Designing a minibinder for a nuclear transport factor 2 family protein

The site on this target, a nuclear transport factor 2 family protein from Flavobacteriales, poses a problem of mixed chemistry. Its largely helical surface sets leucines, valines and phenylalanines beside threonines, an asparagine and lysines, and a binder must cover greasy side chains without stranding polar ones. All structures and binding outcomes here are computational predictions, with no experimental measurement behind them.

Target sequence: MANNTLELFYTHLKNLDAEALIELYHPDALFEDPAFGRLKGERIKNMWRMLLDPTNNSQLSISYSNVICDGITGTASWEANYIFTVTGRKICNKITSTFELKDGLIIKHDDKFELYKWAKQALGLTGYLVGWTKFFQQNLQGKTHYKLDKFEEKLNG

Starting binder: NSFKEKEKAFISKIVDGQKKEFDPLGAKKHEPKFDELYNEAKKTKDAKDAKKLLLYLMNVMLQ

Here is the predicted structure of the unmutated complex.
């Protein structure tokens, strides 16, 4: 189980199966990426529920490769293709993931991608002009956390 | 002066590009906040006004 945890993760991600994917996280897991910043525990699971929600009109498509895991750490490369629905622009986001495992569960998950490239794809000229700045990254993180908070409110209510 | 003129020309091109991106066919009548910021930036060709337009568009596009 431990050595195939990451293969299962990307299988579930490709199938957009949030409920199967989130079972692979340790309860104390830490996550980080450029768009959401740092998330812990249940918020990670809710982030995936939100991103993989079948009611999204984003046409999300996932591919992955180079999944490597020794039971303690792991890496993978993956690509998300979708429509950024606010602007209607197509995104191809290329991500490198690194993981730490504890007892066969993901306890640390770091995603890296080029935020400026994402911003140019998502926002066009506006993204070209602001997407390289920390101000943009901070504003984006505020918006993602707001959306996640609203998503969590719907789950509780 | 030659520097100032080049800067104003560059700003004018940027502002025109943002208008085309926001409203490529000119069909978005009665968007008063965009119109206000766009018209001021086109009039002044000042970096401060171009920045206000840019930040407004960023915020709208990230909704």
């Amino acid at each position: 189980m431990a050595n195939n945890t990451l293969e299962l993760f990307y299988t579930h991600l490709k199938n957009l199966d949030a409920e199967a994917l989130i079972e692979l996280y340790h309860p104390d897991a830490l996550f980080e990426d450029p768009a959401f910043g740092r998330l812990k525990g249940e918020r990670i699971k809710n982030m995936w529920r939100m991103l993989l929600d079948p009611t999204n009109n984003s046409q999300l498509s996932i591919s992955y490769s180079n999944v490597i895991c020794d039971g303690i750490t792991g890496t993978a490369s993956w690509e998300a293709n979708y429509i950024f629905t606010v602007t209607g622009r197509k995104i191809c986001n290329k991500i490198t993931s690194t993981f730490e495992l504890k007892d066969g569960l993901i306890i640390k998950h770091d995603d890296k991608f080029e935020l400026y490239k994402w911003a140019k794809q998502a926002l066009g000229l506006t993204g070209y002009l602001v997407g390289w700045t920390k101000f943009f990254q901070q504003n984006l993180q505020g918006k993602t956390h707001y959306k996640l908070d609203k998503f969590e409110e719907k789950l509780n209510g | 002066n030659s520097f100032k003129e080049k800067e104003k020309a560059f700003i004018s091109k940027i502002v025109d590009g943002q208008k085309k991106e926001f409203d490529p066919l000119g069909a978005k009548k009665h968007e008063p906040k965009f119109d206000e910021l766009y018209n001021e930036a086109k009039k002044t060709k000042d970096a401060k006004d171009a920045k206000k337009l840019l930040l407004y568009l960023m915020n709208v596009m990230l909704q």

The binder ends at residue 63, so every higher number belongs to the target. Each mutant is made from, and compared with, the working design, meaning the best so far.

1. The binder's Leu54, in helix 3, rests against the target's Thr126, Leu129 and Val130. Should alanine in place of Leu54 be prioritized? Result: Yes, predicted binding rises, and this becomes the working design. Ala54 touches only Leu129, but Gln18 now reaches Leu129 and Leu55 reaches Val130. The smaller side chain may let its neighbours settle closer.

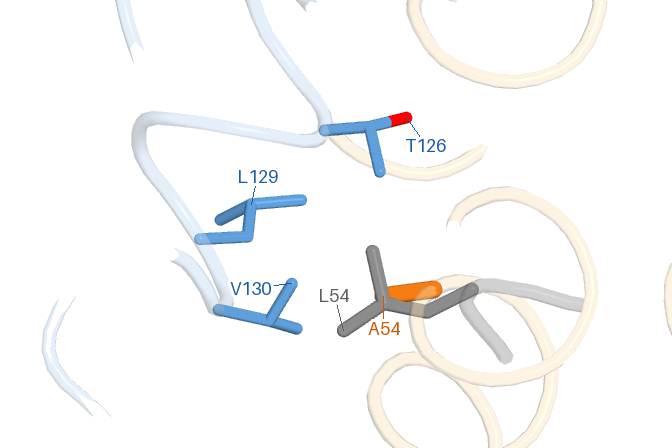
Alanine in place of Leu54 near Thr126, Leu129 and Val130, with the old side chain gray, the new one orange and target residues blue. The close-ups each come from a single predicted structure, whose polar contacts are dashed; the description keeps to bonds found in a majority of the models.

2. This mutant has threonine in place of Glu21, tyrosine in place of Met58, glutamate in place of Asn59 and tryptophan in place of Met61. Glu21, in helix 1, hydrogen-bonds to Leu125 and Thr126, and Asn59 to Lys143. Met58 meets Val130, Phe136 and Asn139, while Met61 meets Thr87, Leu123 and Thr126. Is the set a help, a hindrance or neither? Result: A large predicted hindrance. No reliable bound arrangement emerges. Lost hydrogen bonds or crowding by the rings could be responsible, but no single substitution can be blamed.

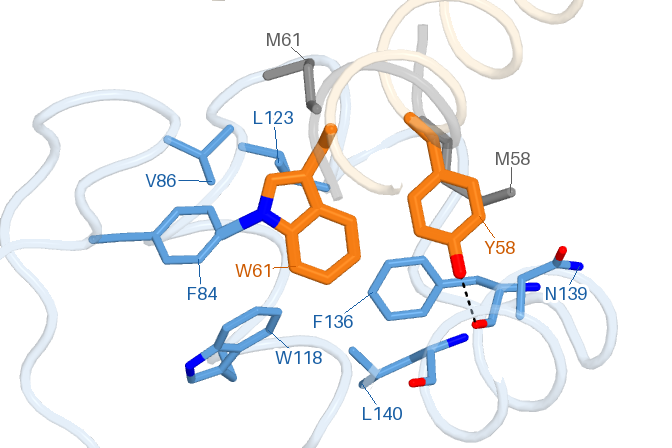
Tyrosine in place of Met58 and tryptophan in place of Met61, with target residues including Leu123, Phe136 and Leu140.

3. Next come arginine in place of Glu7, serine in place of Asp46, leucine in place of Lys51 and phenylalanine in place of Leu55. Only Leu55 has a steady target contact, with Val130. Is this an upgrade? Result: Yes, a predicted upgrade, and all four are carried forward. Phe55 meets Val130 and Phe135, Leu51 grazes Leu129 and Val130, and Asn59 gains a hydrogen bond to Asn139. Arg7 and Ser46 make no lasting contact. Better nonpolar coverage is a plausible cause, though the credit belongs to the group.

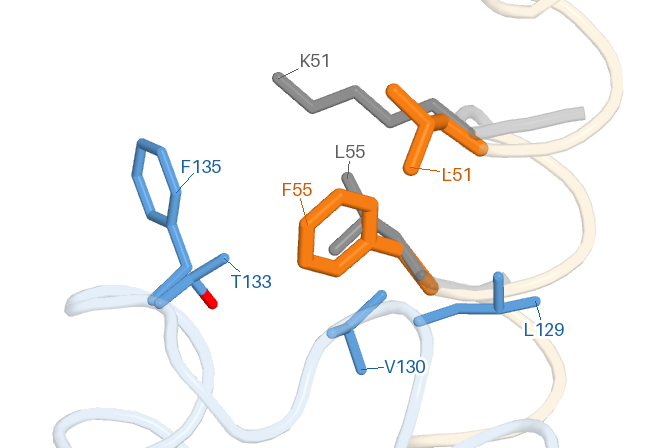
Phenylalanine in place of Leu55 and leucine in place of Lys51, beside Leu129, Val130 and Phe135.

4. Gln18, in helix 1, touches Leu129. Does phenylalanine in place of Gln18 make a poorer binder than the working design? Result: Yes, a poorer one is predicted. The ring reaches Leu125, Thr126 and Leu129, but Ala54 loses Leu129. A rigid, bulky group may hold the neighbouring helix off the target.

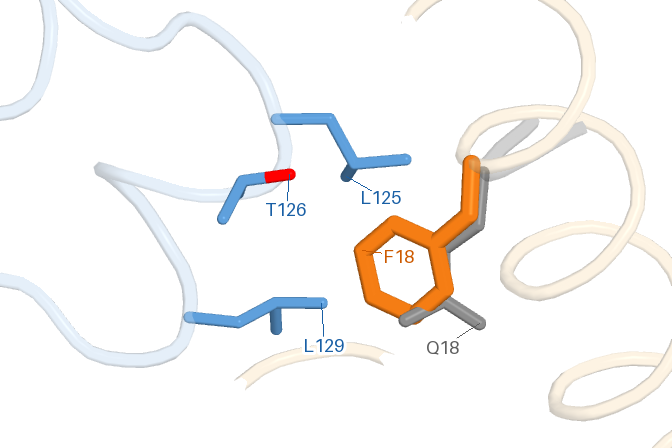
Phenylalanine in place of Gln18, beside Leu125, Thr126 and Leu129.

5. Gln63, at the binder's tail, brushes Val86, Lys143 and Lys147. Does isoleucine in place of Gln63 deserve priority? Result: No, predicted binding falls. Ile63 makes only a backbone hydrogen bond to Lys147. The contacts do not clearly explain the loss.

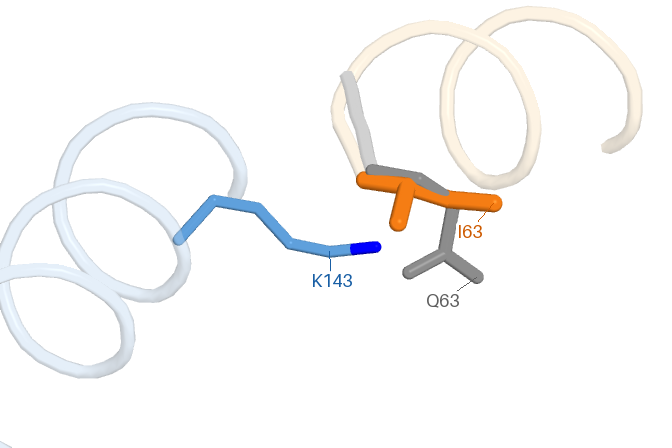
Isoleucine in place of Gln63, near Lys143.

6. This mutant has glutamate in place of Arg7, leucine in place of Gln18, lysine in place of Leu51 and leucine in place of Phe55. Arg7 has no steady partner, Gln18 touches Leu129, Leu51 skims Leu129 and Val130, and Phe55 meets Val130 and Phe135. What is the verdict: help, hindrance or neither? Result: A major hindrance, by prediction. Leu18 reaches Leu125, Thr126 and Leu129, and Leu55 keeps both partners, but Lys51 loses contact and Asn59 releases Asn139. Undoing most of mutant 3 may be the cost, although the four effects cannot be separated.

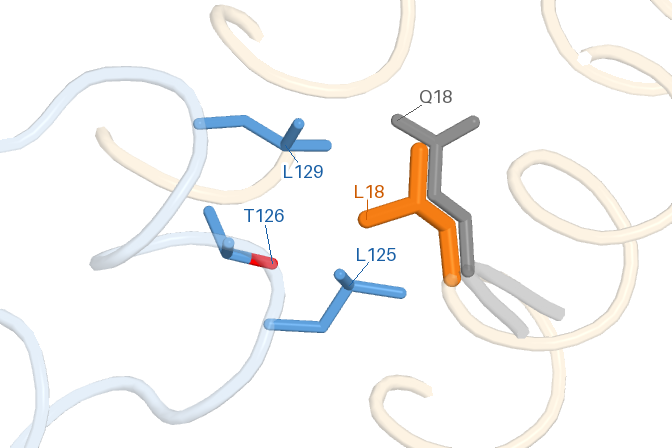
Leucine in place of Gln18, beside Leu125, Thr126 and Leu129.

7. Phe55 lies against Val130 and Phe135. Is tryptophan in place of Phe55 an upgrade? Result: No, more of a predicted sidegrade, so phenylalanine stays. Trp55 has the same partners, while Leu62 loses touch with Asn139. There seems to be room for the larger ring but little reward for it.

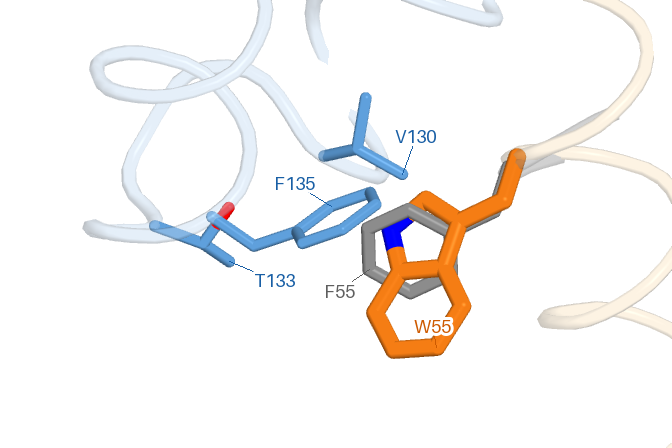
Tryptophan in place of Phe55, near Val130, Thr133 and Phe135.

8. Ala54 touches Leu129. Does proline in place of Ala54 give a poorer binder? Result: Yes, far poorer in the prediction. Pro54 adds a contact with Val130, and Gln18 one with Leu125. Proline, however, has no backbone NH to hydrogen-bond within a helix, so it probably strains helix 3.

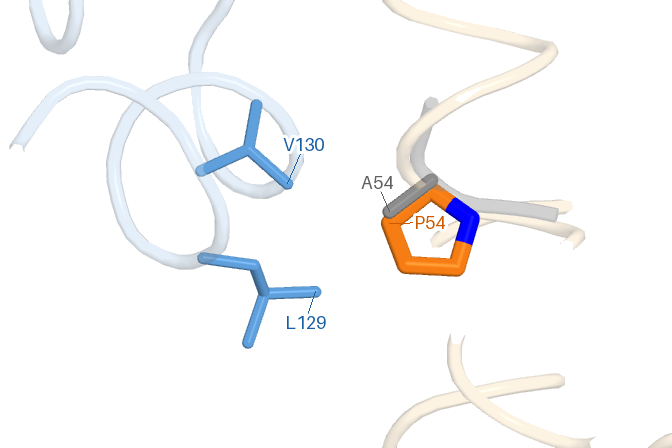
Proline in place of Ala54, beside Leu129 and Val130.

9. Here the substitutions are leucine in place of Ile14, leucine in place of Phe55, aspartate in place of Asn59 and glutamine in place of Met61. Ile14 touches Leu129, Phe55 covers Val130 and Phe135, Asn59 hydrogen-bonds to Asn139 and Lys143, and Met61 meets Thr87, Leu123 and Thr126. Should this mutant be prioritized? Result: No, predicted binding falls sharply. Leu14 keeps Leu129, Asp59 adds a salt bridge to Lys143 and Gln61 hydrogen-bonds to Thr126, but Leu55 loses Phe135 and Gln61 loses Leu123. Taken together, the polar gains may not repay the nonpolar losses.

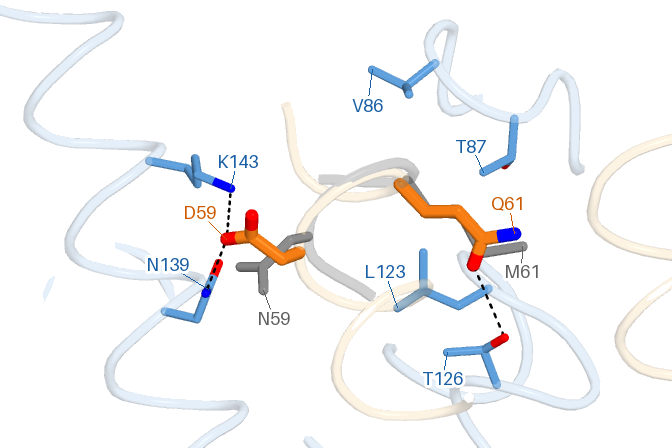
Glutamine in place of Met61 and aspartate in place of Asn59, with Thr87, Leu123, Thr126, Asn139 and Lys143.

10. Asn59 hydrogen-bonds to Asn139 and, through backbone, to Lys143. Does tyrosine in place of Asn59 help, hinder or do neither? Result: Neither, really, in the prediction, and asparagine stays. Tyr59 holds no steady contact and Leu62 loses Leu123, while Gln63 picks up a backbone bond to Lys143. The bonds at position 59 appear dispensable or replaceable.

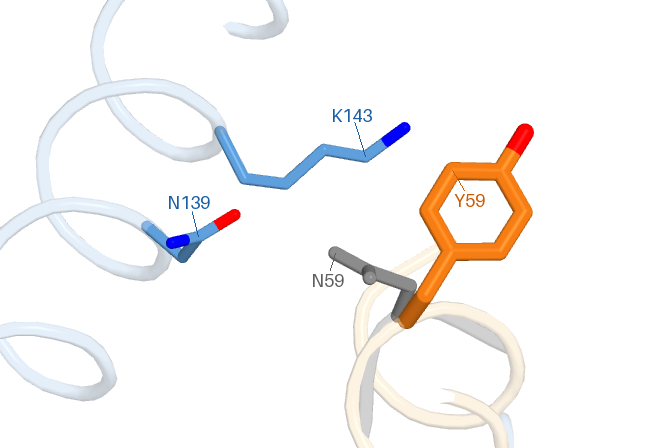
Tyrosine in place of Asn59, near Asn139 and Lys143.

11. Leu51 makes only glancing contact with Leu129 and Val130. Is glutamate in place of Leu51 an upgrade? Result: No, a steep predicted downgrade. Glu51 finds no partner, Gln18 loses Leu129 and Glu21 loses Leu125, while the binder's Phe3 and Lys6 meet Trp132, Tyr116 and Tyr128. A charge beside the greasy patch seems to push the binder into another position.

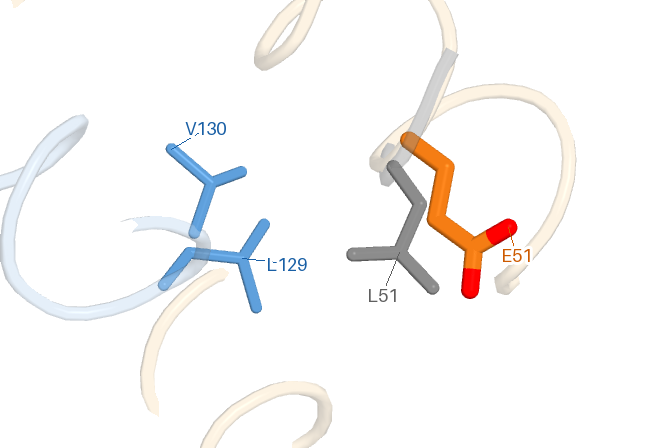
Glutamate in place of Leu51, with Leu129 and Val130.

12. Phe55 contacts Val130 and Phe135 from within helix 3. Is the mutant with proline in place of Phe55 a poorer binder? Result: Yes, it is predicted to be much poorer. No dependable placement on the target is found. Proline removes the aromatic ring and probably disturbs the helix too.

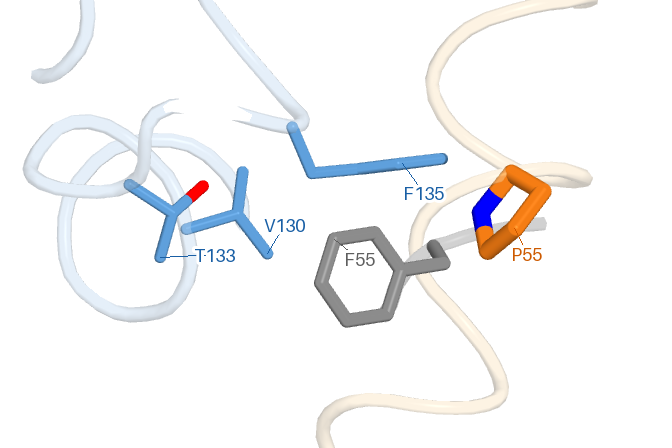
Proline in place of Phe55, with Val130, Thr133 and Phe135.

13. Asp35, in helix 2, has no lasting contact with the target. Should asparagine in place of Asp35 get priority? Result: Yes, predicted binding rises, and the substitution is kept. Asn35 has no steady target contact either. It removes a negative charge, but the interface does not explain the gain.

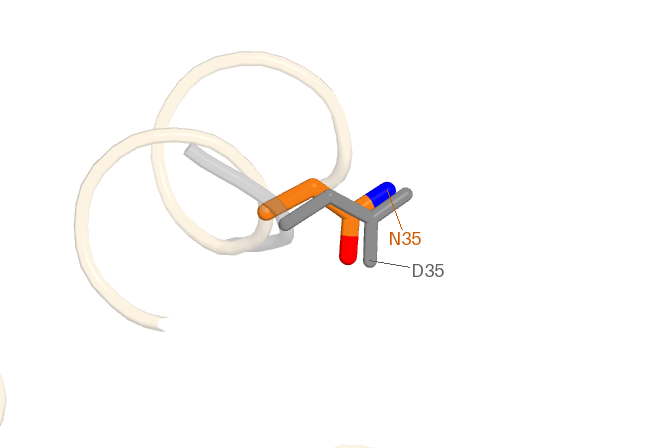
Asparagine in place of Asp35, with no target residue close enough to be drawn.

14. Met58 sits among Val130, Phe135, Phe136 and Asn139. Is glutamine in place of Met58 a help, a hindrance or neither? Result: A severe predicted hindrance. Gln58 hydrogen-bonds to Asn139 but loses Phe135, and Leu62 loses Asn139. Burying an amide among nonpolar groups probably costs more than the new bond returns.

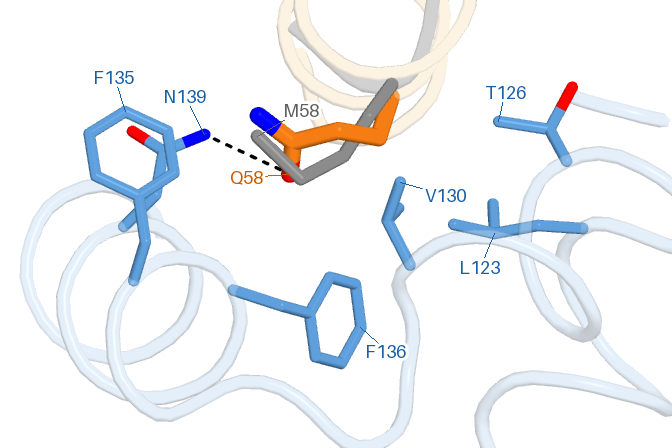
Glutamine in place of Met58, among Val130, Phe135, Phe136 and Asn139.

15. Gln18 touches Leu129. Is leucine in place of Gln18, this time alone, an upgrade? Result: Yes, a predicted upgrade that joins the working design. Leu18 covers Leu125, Thr126 and Leu129, and Leu57 now reaches Thr126. Leucine seems to supply nonpolar surface without phenylalanine's bulk, which suggests that the loss in mutant 6 came from its other substitutions.

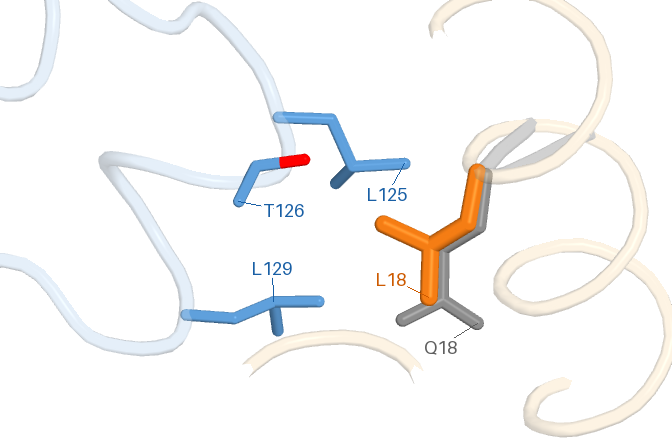
Leucine in place of Gln18, with Leu125, Thr126 and Leu129.

16. Leu18 lies across Leu125, Thr126 and Leu129. Does glutamate in place of Leu18 make a poorer binder? Result: Yes, predicted binding is far weaker. Glu18 loses those contacts, Glu21 loses its bonds to the backbone of Leu125 and Thr126, and Phe3 and Lys6 find the same new partners as in mutant 11. The patch apparently resists burying a carboxylate.

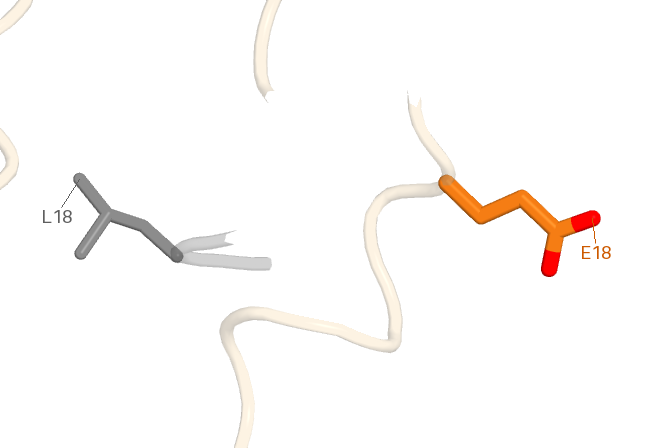
Glutamate in place of Leu18, with the old binder laid onto the new pose and no target residue close enough to be drawn.

17. This mutant has histidine in place of Leu51, methionine in place of Leu57, tyrosine in place of Met58 and serine in place of Gln63. Leu51 grazes Leu129, Leu57 touches Thr126, Met58 meets Val130, Phe135, Phe136 and Asn139, and Gln63 has a backbone bond to Lys147. Should it be prioritized? Result: No, predicted binding drops steeply. His51 only skims the surface, Met57 keeps Thr126 and Ser63 loses contact. Tyr58 hydrogen-bonds to Asn139 and the Leu140 backbone but loses Phe135, while Leu62 loses Phe136. The ring may displace its neighbours, though its effect is not isolated.

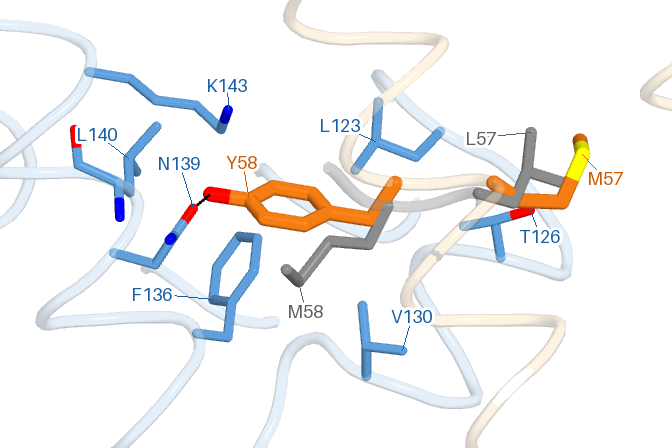
Tyrosine in place of Met58 and methionine in place of Leu57, with target residues including Thr126, Phe136, Asn139 and Leu140.

The best design overall is mutant 15, predicted to bind far better than the start, with a confidently modelled interface. It carries Arg7, Leu18, Asn35, Ser46, Leu51, Ala54 and Phe55.

Final binder: NSFKEKRKAFISKIVDGLKKEFDPLGAKKHEPKFNELYNEAKKTKSAKDALKLAFYLMNVMLQ

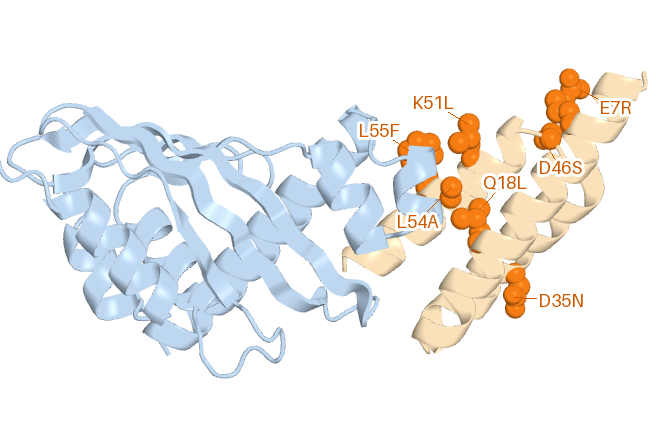
The final complex, with the target pale blue, the binder pale orange and side chains that differ from the start as orange spheres.

The predictions favor a binder that covers this target's greasy surface with well-fitted nonpolar side chains on helices 1 and 3. Around the target's Leu125, Leu129 and Val130, they favor leucine at binder positions 18 and 51 and a small alanine at 54, alongside Ile14. Phe135 suits phenylalanine or tryptophan at 55. Met58, Met61 and Leu62 cover the region around Leu123 and Phe136, and Glu21 hydrogen-bonds to Leu125 and Thr126, although of these only Met58 is tested alone. Position 59 tolerates tyrosine as well as asparagine. The predictions disfavor glutamate at 18 or 51, phenylalanine at 18, proline at 54 or 55, glutamine at 58 and isoleucine at 63.